Refining a minibinder against L antigen family member 3

The target is L antigen family member 3 from Clupeocephala, possibly a single domain of it.

Target sequence: MSLKSISANMLKKKKKMAEDVSGNNHAQQMLGFNLDVPFPSEREASIALNSLSPDREPRKGGITKELVAVGNVLSVRWTADEARVLRVSVGSFLDHLALVLETMEAFGPPIS

Starting binder sequence: QSIEELLEELIEEAEGESPETALRILKKVIYIAKEEGDEEIFDRALTAFIRALRRRRRRRRRRQ

The predicted pose of the binder on its target:
């Protein structure tokens, strides 16, 4: 039995356990929304990610927001219980994104 | 003490200030970093500046 075979078996068991614990969680109807924002560079996407990340825990449950930067693209994924909560969170994000874009334009491109 | 260390201290100081004061401090840090060619400080100060803008918006919403 190779080390790769052992590692693969452990990963498969870990994945199956996670699925079993979750049960039919995704059977519940959760609202989702995805947004991909391309930036002129990977560095600018990273600045945007760091600028838009929450600086404290959300005050209200029933919604999740995931931010990640892959290359020059900032990706945002929402999951929410209600359309109203989702719309508010998306709207707030778009307002803050506008601040980022305006600020980057005002100070010019990063130095290189 | 290097200019980079001074600029780092100013970024940290700005975190403890009102949003309006933070914006003034960080604008200066951004321009100095740009003149010095300090990419790391420029990025950090720009990030902090945007976060200060967010703080200012939160205070305005609280007042209703």
């Amino acid at each position: 039995m190779s080390l790769k075979s052992i590692s693969a078996n452990m990963l498969k068991k870990k994945k199956k356990m996670a699925e079993d614990v979750s049960g039919n969680n995704h059977a519940q109807q959760m609202l989702g929304f995805n947004l991909d924002v391309p930036f002129p560079s990977e560095r600018e996407a990273s600045i945007a990610l760091n600028s838009l990340s929450p600086d404290r825990e959300p005050r209200k449950g029933g919604i999740t927001k995931e931010l990640v930067a892959v290359g020059n693209v900032l990706s945002v994924r929402w999951t929410a219980d209600e359309a109203r909560v989702l719309r508010v969170s998306v709207g707030s994000f778009l307002d803050h994104l506008a601040l980022v874009l305006e600020t980057m334009e005002a100070f010019g491109p990063p130095i290189s | 003490q290097s200019i980079e260390e001074l600029l780092e201290e100013l970024i940290e100081e700005a975190e403890g200030e009102s949003p309006e004061t933070a914006l003034r401090i960080l604008k200066k840090v951004i321009y100095i970093a740009k003149e010095e060619g300090d990419e790391e400080i420029f990025d950090r100060a720009l990030t902090a500046f945007i976060r200060a803008l967010r703080r200012r918006r939160r205070r305005r919403r609280r007042r209703q």

The 64-residue binder meets the target through its second and third helices. Lys27, Ile30, Tyr31 and Lys34 of the second gather around target Phe107. The third runs along target Ile47, Leu99 and Thr103, with salt bridges to target Arg43 and Asp55.

Every structure and binding outcome here is predicted by computer, not measured. Each variant is compared with the parent, the best design so far. Residues belong to the binder unless labelled as the target's.

1. Thr47Val, Arg51Lys and Arg54Met alter the third helix. Thr47 rests on target Asn50, Arg51 pairs with target Asp55, and both arginines hydrogen-bond to the target backbone. The modelled interaction gets stronger, and this variant becomes the parent. Val47 adds contact with target Ile47, Lys51 keeps the salt bridge, and Met54 settles against target His96. Added nonpolar contact plausibly helps.

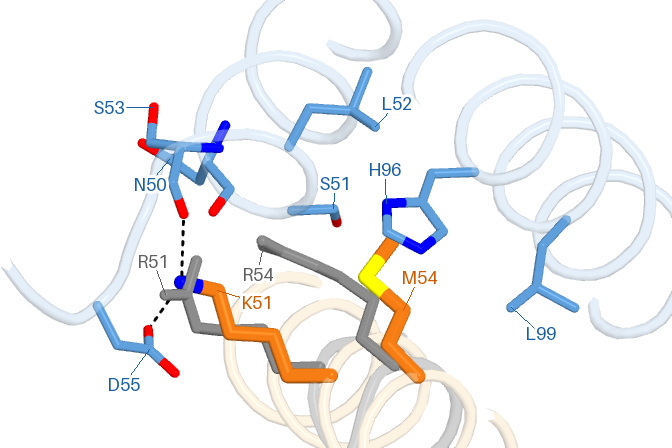
Arg51Lys and Arg54Met near target Asp55 and His96, with old side chains gray, new ones orange and target residues blue. Throughout, dashed lines are the polar contacts of just the one model drawn; the text counts only contacts that most of the models share.

2. Tyr31Ala changes a ring lying on target Phe107, and Lys51Gln changes the partner of target Asp55. Predicted binding weakens. Ala31 makes no lasting contact, and neutral Gln51 trades the salt bridge for a hydrogen bond to the backbone of target Asn50. Either loss could be responsible.

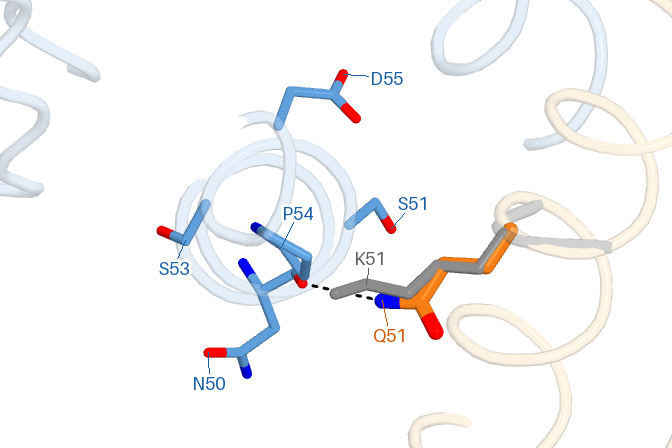
Lys51Gln beside target Asn50 and Asp55.

3. Val47Ser, Ile50Leu, Met54Gln and Arg57Met come together. Val47 touches target Ile47, Ile50 meets target Val100 and Thr103, Met54 lies on target His96, and Arg57 grazes target Leu99. The modelled interaction gets much weaker. Leu50 and Gln54 keep their partners and Met57 reaches target His96, but Ser47 makes little contact and Lys51 loses its backbone bond. Making positions 47 and 54 polar may be costly.

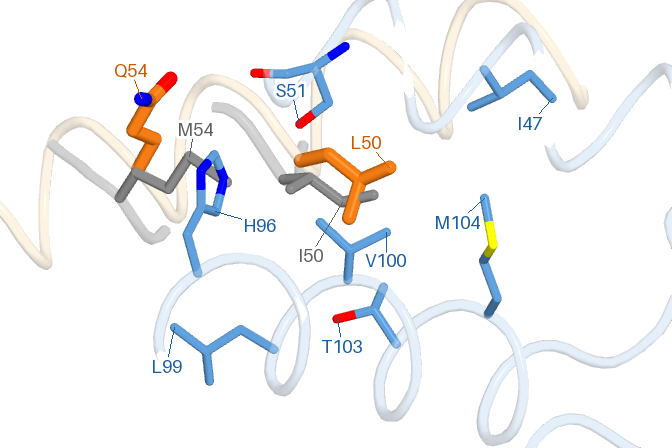
Ile50Leu and Met54Gln near target His96, Val100 and Thr103.

4. Tyr31Arg and Lys51Arg revisit the contacts with target Phe107 and Asp55, while Arg63Gln changes a residue outside the interface. The modelled interaction is essentially unchanged, so the parent stays. Arg31 loses contact, but Arg51 preserves the salt bridge. This suggests that the charge at 51 mattered more than the ring at 31 in variant 2.

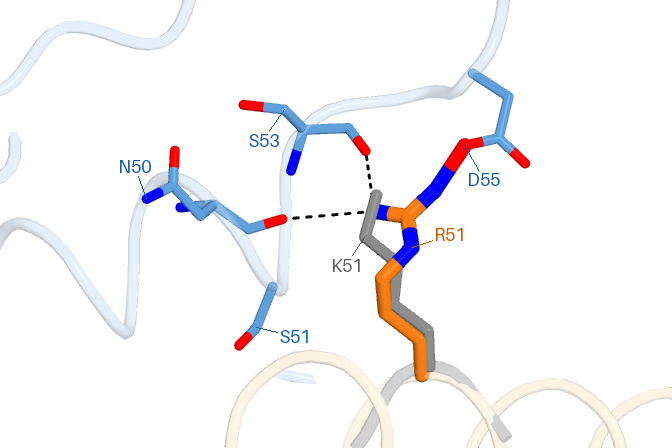
Lys51Arg with target Asn50, Ser53 and Asp55.

5. Lys27Ser and Phe42Leu replace neighbors of target Phe107. They come with Val47Ile, by target Ile47 and Asn50, and Lys51Tyr, by target Asp55. The result is a weaker modelled interaction. Ser27 hardly reaches the target, Leu42 leaves target Phe107, and Ile47 holds only target Asn50. Tyr51 lies against target Pro54 but forms no salt bridge, a likely part of the cost.

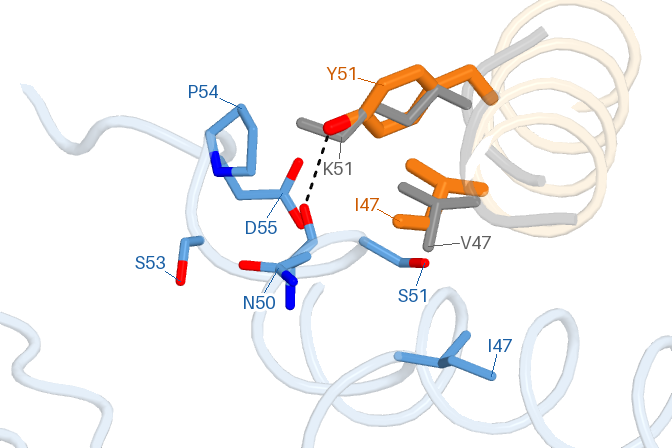
Lys51Tyr and Val47Ile near target Ile47, Asn50 and Asp55.

6. Tyr31His and Phe49Ser replace rings that touch target Phe107, with Phe49 also covering target Thr103. Predicted affinity falls. His31 has no stable contact, and Ser49 only brushes target Phe107. Since variant 4 tolerated losing Tyr31, the missing bulk at 49 is the likelier cause.

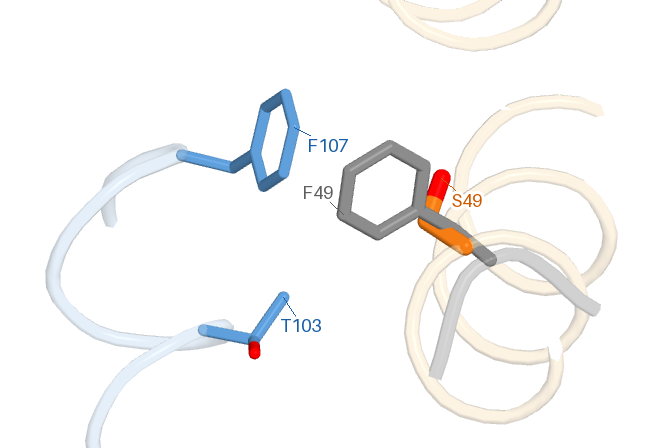
Phe49Ser opposite target Thr103 and Phe107.

7. Glu39Ala and Arg59Glu change residues with no persistent target contact in the parent. The modelled interaction strengthens, and both are carried forward. Ala39 just grazes target Pro110 and Glu59 stays clear, so the contacts do not explain the gain.

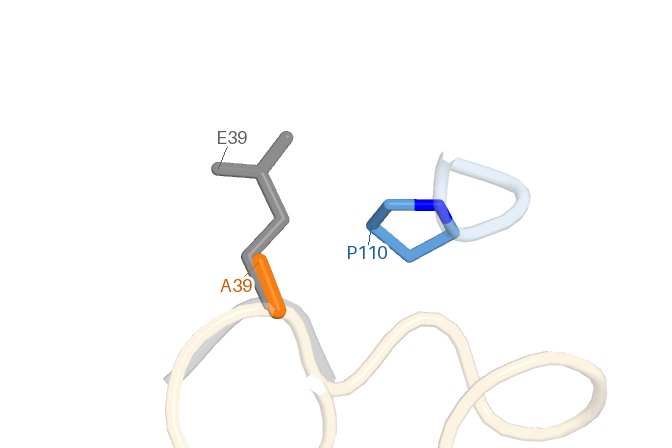
Glu39Ala near target Pro110.

8. Lys27Asp, Phe42Ile, Asp43Tyr and Val47His replace residues touching target Phe107, Pro110, Arg43 and Ile47, respectively. Predicted binding is far weaker, and no reliable binding arrangement emerges. Tyrosine cannot reproduce the salt bridge of Asp43, which may contribute, but no replacement can be singled out.

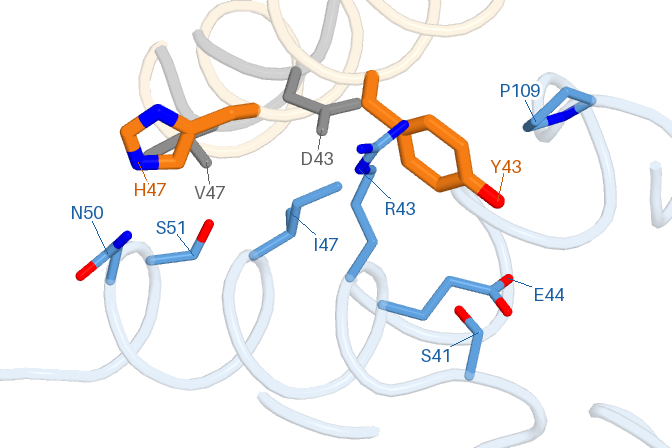
Asp43Tyr and Val47His near target Arg43, Ile47 and Asn50.

9. Leu6Glu, Phe42Glu, Ile50Thr and Leu53Lys make nonpolar positions polar. Leu6 is outside the interface, Phe42 touches target Pro110, Ile50 meets target Val100 and Thr103, and Leu53 rests on target Leu99. The modelled interaction gets stronger, giving a new parent. Glu42 forms a salt bridge with target Arg43, as does Lys53 with target Glu102. Thr50 hydrogen-bonds to target Thr103 while packing against target Leu99 and Val100. These polar groups probably suit the site because each finds a complementary partner, though the credit cannot be divided.

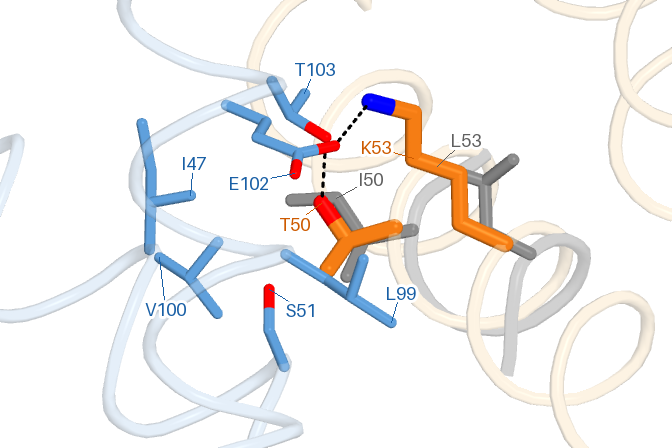
Ile50Thr and Leu53Lys with target Leu99, Glu102 and Thr103.

10. Lys34Arg and Phe49Leu both act at target Phe107, where Lys34 also bonds to the backbone. A weaker interaction is predicted. Arg34 keeps the bond but loses the packing, while Leu49 keeps its partners. Thr50 loses its hydrogen bond and Lys53 its salt bridge, so these conservative replacements may disturb the neighboring fit.

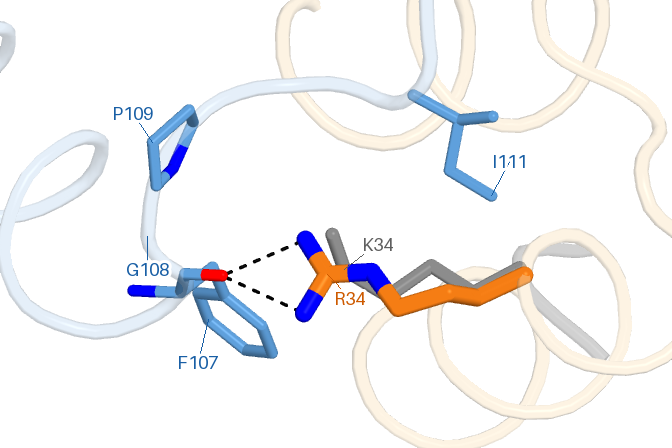
Lys34Arg beside target Phe107 and Gly108.

11. Val47Ala, Met54Leu and Arg61Ile affect residues spread along the third helix. Val47 touches target Ile47, Met54 spans target His96 and Leu99, and Arg61 pairs with target Asp95. The modelled interaction weakens sharply, leaving no trustworthy placement of the binder. Reduced packing and the lost charge are both plausible causes.

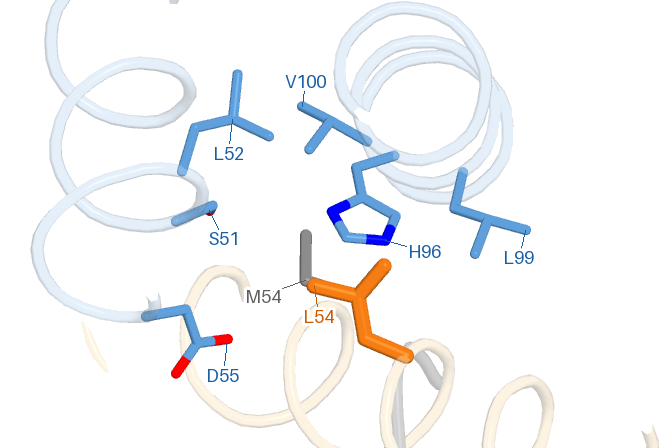
Met54Leu near target His96 and Leu99.

12. Phe49Tyr, Thr50Arg and Lys53Arg alter the cluster facing target Phe107, Thr103 and Glu102. Predicted affinity drops steeply, and the model cannot position the binder with confidence. Arginine may be too large for the space Thr50 occupies, although it is not tested alone.

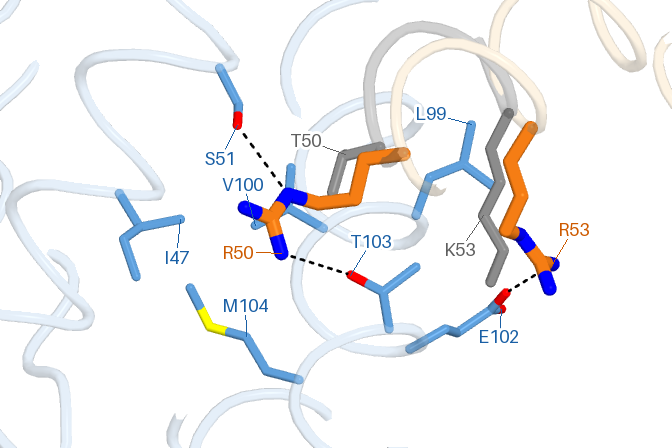
Thr50Arg and Lys53Arg near target Val100, Glu102 and Thr103.

13. Glu42Tyr replaces a partner of target Arg43, and Met54Arg restores the starting residue where methionine covers target His96 and Leu99. The modelled interaction becomes much weaker. Tyr42 bonds to the backbone of target Phe107 and Arg54 to target His96. These hydrogen bonds apparently do not repay the lost salt bridge and nonpolar contact.

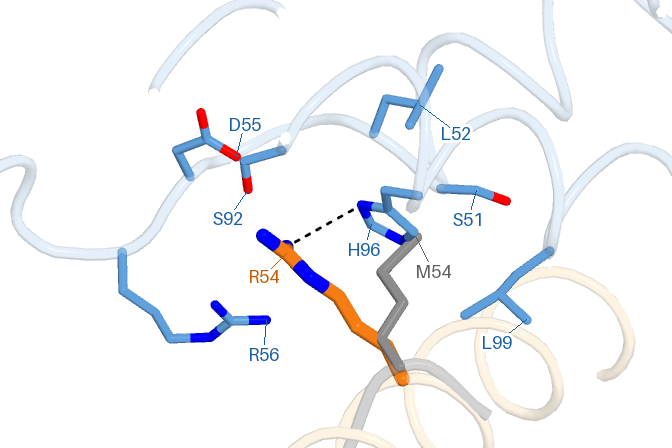
Met54Arg with target His96 and Leu99.

14. Lys34Glu, Asp43Leu and Leu46Phe change residues that, respectively, bond to target Phe107, pair with target Arg43, and lie between target Ile47 and Phe107. Computed binding is far weaker, with no dependable arrangement to inspect. As in variant 8, losing the acid at 43 is one possible reason.

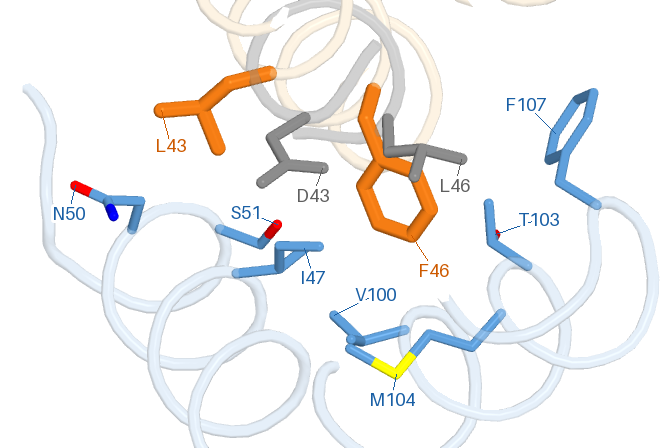
Leu46Phe and Asp43Leu near target Ile47 and Phe107.

15. Glu42Gln and Arg61His replace the partners of target Arg43 and Asp95. They are joined by Phe49Tyr, on target Phe107, and Met54Leu, on target His96 and Leu99. The modelled interaction gets far weaker. Tyr49 and Leu54 keep their partners, but both salt bridges vanish, as does the hydrogen bond of Thr50. The lost polar pairings may account for the drop.

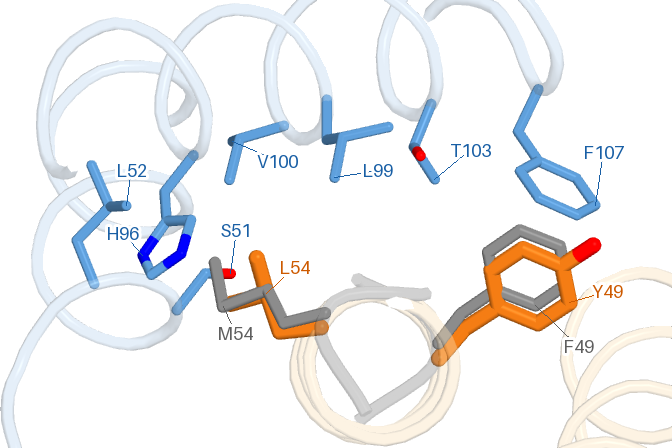
Met54Leu and Phe49Tyr near target His96, Leu99 and Phe107.

16. Lys27Trp changes a contact with target Phe107, and Met54Gln one with target His96 and Leu99. Predicted binding suffers a large loss. Trp27 still touches target Phe107, but Gln54 and Thr50 both lose target Leu99. Glutamine resembles methionine in length, so its polar tip may be what fits poorly.

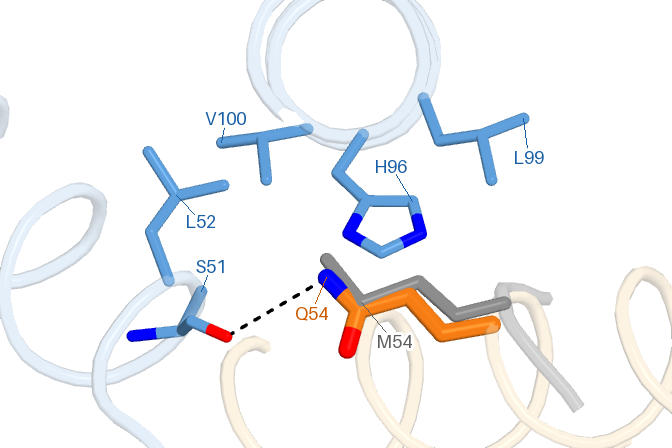
Met54Gln beside target His96 and Leu99.

17. Ile30Phe and Leu46His put rings at positions touching target Phe107, with Leu46 also meeting target Ile47. The modelled interaction holds about level, and the parent is retained. Both rings keep those contacts, and His46 adds target Met104, while Lys27 and Lys34 lose their hold on target Phe107. Gains and losses may cancel.

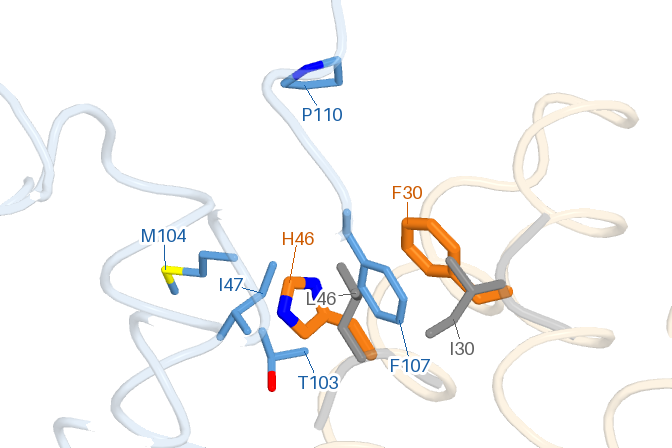
Leu46His and Ile30Phe near target Ile47, Met104 and Phe107.

18. Lys53Ile, Met54Ala and Arg57Val shorten the partner of target Glu102 and the residues over target His96 and Leu99. A much weaker modelled interaction follows. Ile53 reaches target Leu99 but gives up the salt bridge, Ala54 keeps only target His96, and Val57 makes little contact. This stretch seems to need longer side chains.

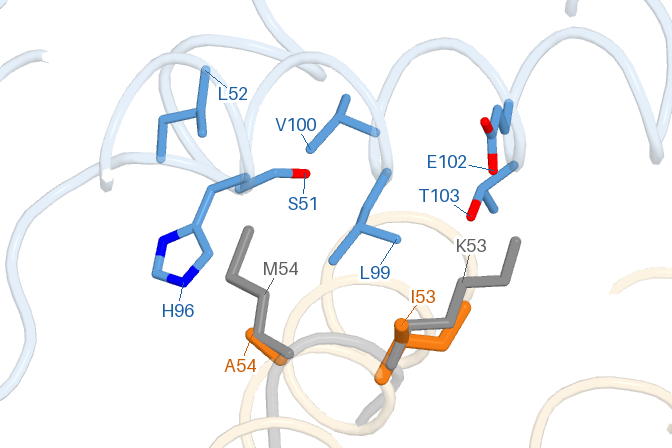
Met54Ala and Lys53Ile near target His96, Leu99 and Glu102.

19. Ala39Asn changes a residue grazing target Arg43, and Leu46Tyr one that spans target Ile47 and Phe107. The modelled interaction gets weaker. Asn39 packs against target Arg43, while Tyr46 bonds to the backbone of target Gly108 but leaves target Ile47. Leucine and histidine both hold that contact, so its loss may matter.

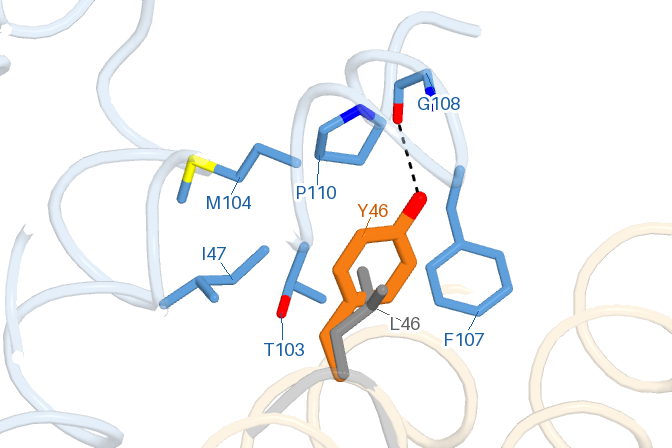
Leu46Tyr with target Ile47, Phe107 and Gly108.

The best design is variant 9, which includes the replacements from variants 1 and 7. Its interface is modelled with confidence, and it is predicted to bind far more strongly than the starting design.

Final binder sequence: QSIEEELEELIEEAEGESPETALRILKKVIYIAKEEGDAEIEDRALVAFTKAKMRRRRERRRRQ

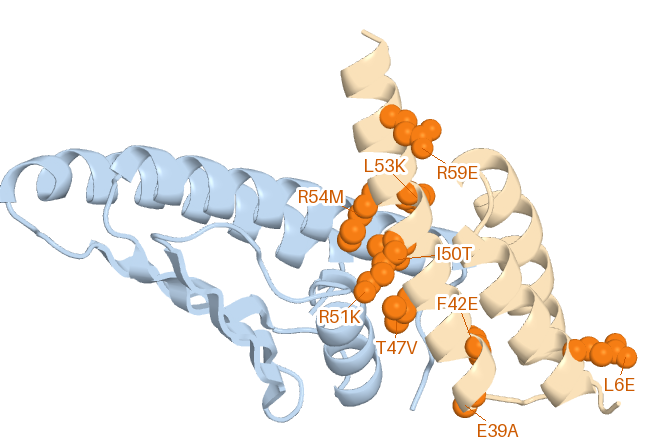
The whole final complex, with the target pale blue, the binder pale orange and side chains that differ from the start as orange spheres.

For this target, the predictions favor a nonpolar contact surface flanked by matched charges, though the preferences are inferred from combined replacements. Target Phe107 is covered by Phe49, Leu46 and the second helix, where Tyr31 appears replaceable. Val47 suits target Ile47, the small hydrogen-bonding Thr50 suits target Thr103, and the long, flexible, nonpolar Met54 suits target His96 and Leu99. Around these, the predictions favor acids at 42 and 43 for target Arg43, lysine or arginine at 51 for target Asp55, Lys53 for target Glu102, and Arg61 for target Asp95. They argue against removing those charges, shrinking 47 or 49, placing a bulky residue at 50, or replacing Met54, since every variant that does so has weaker predicted binding.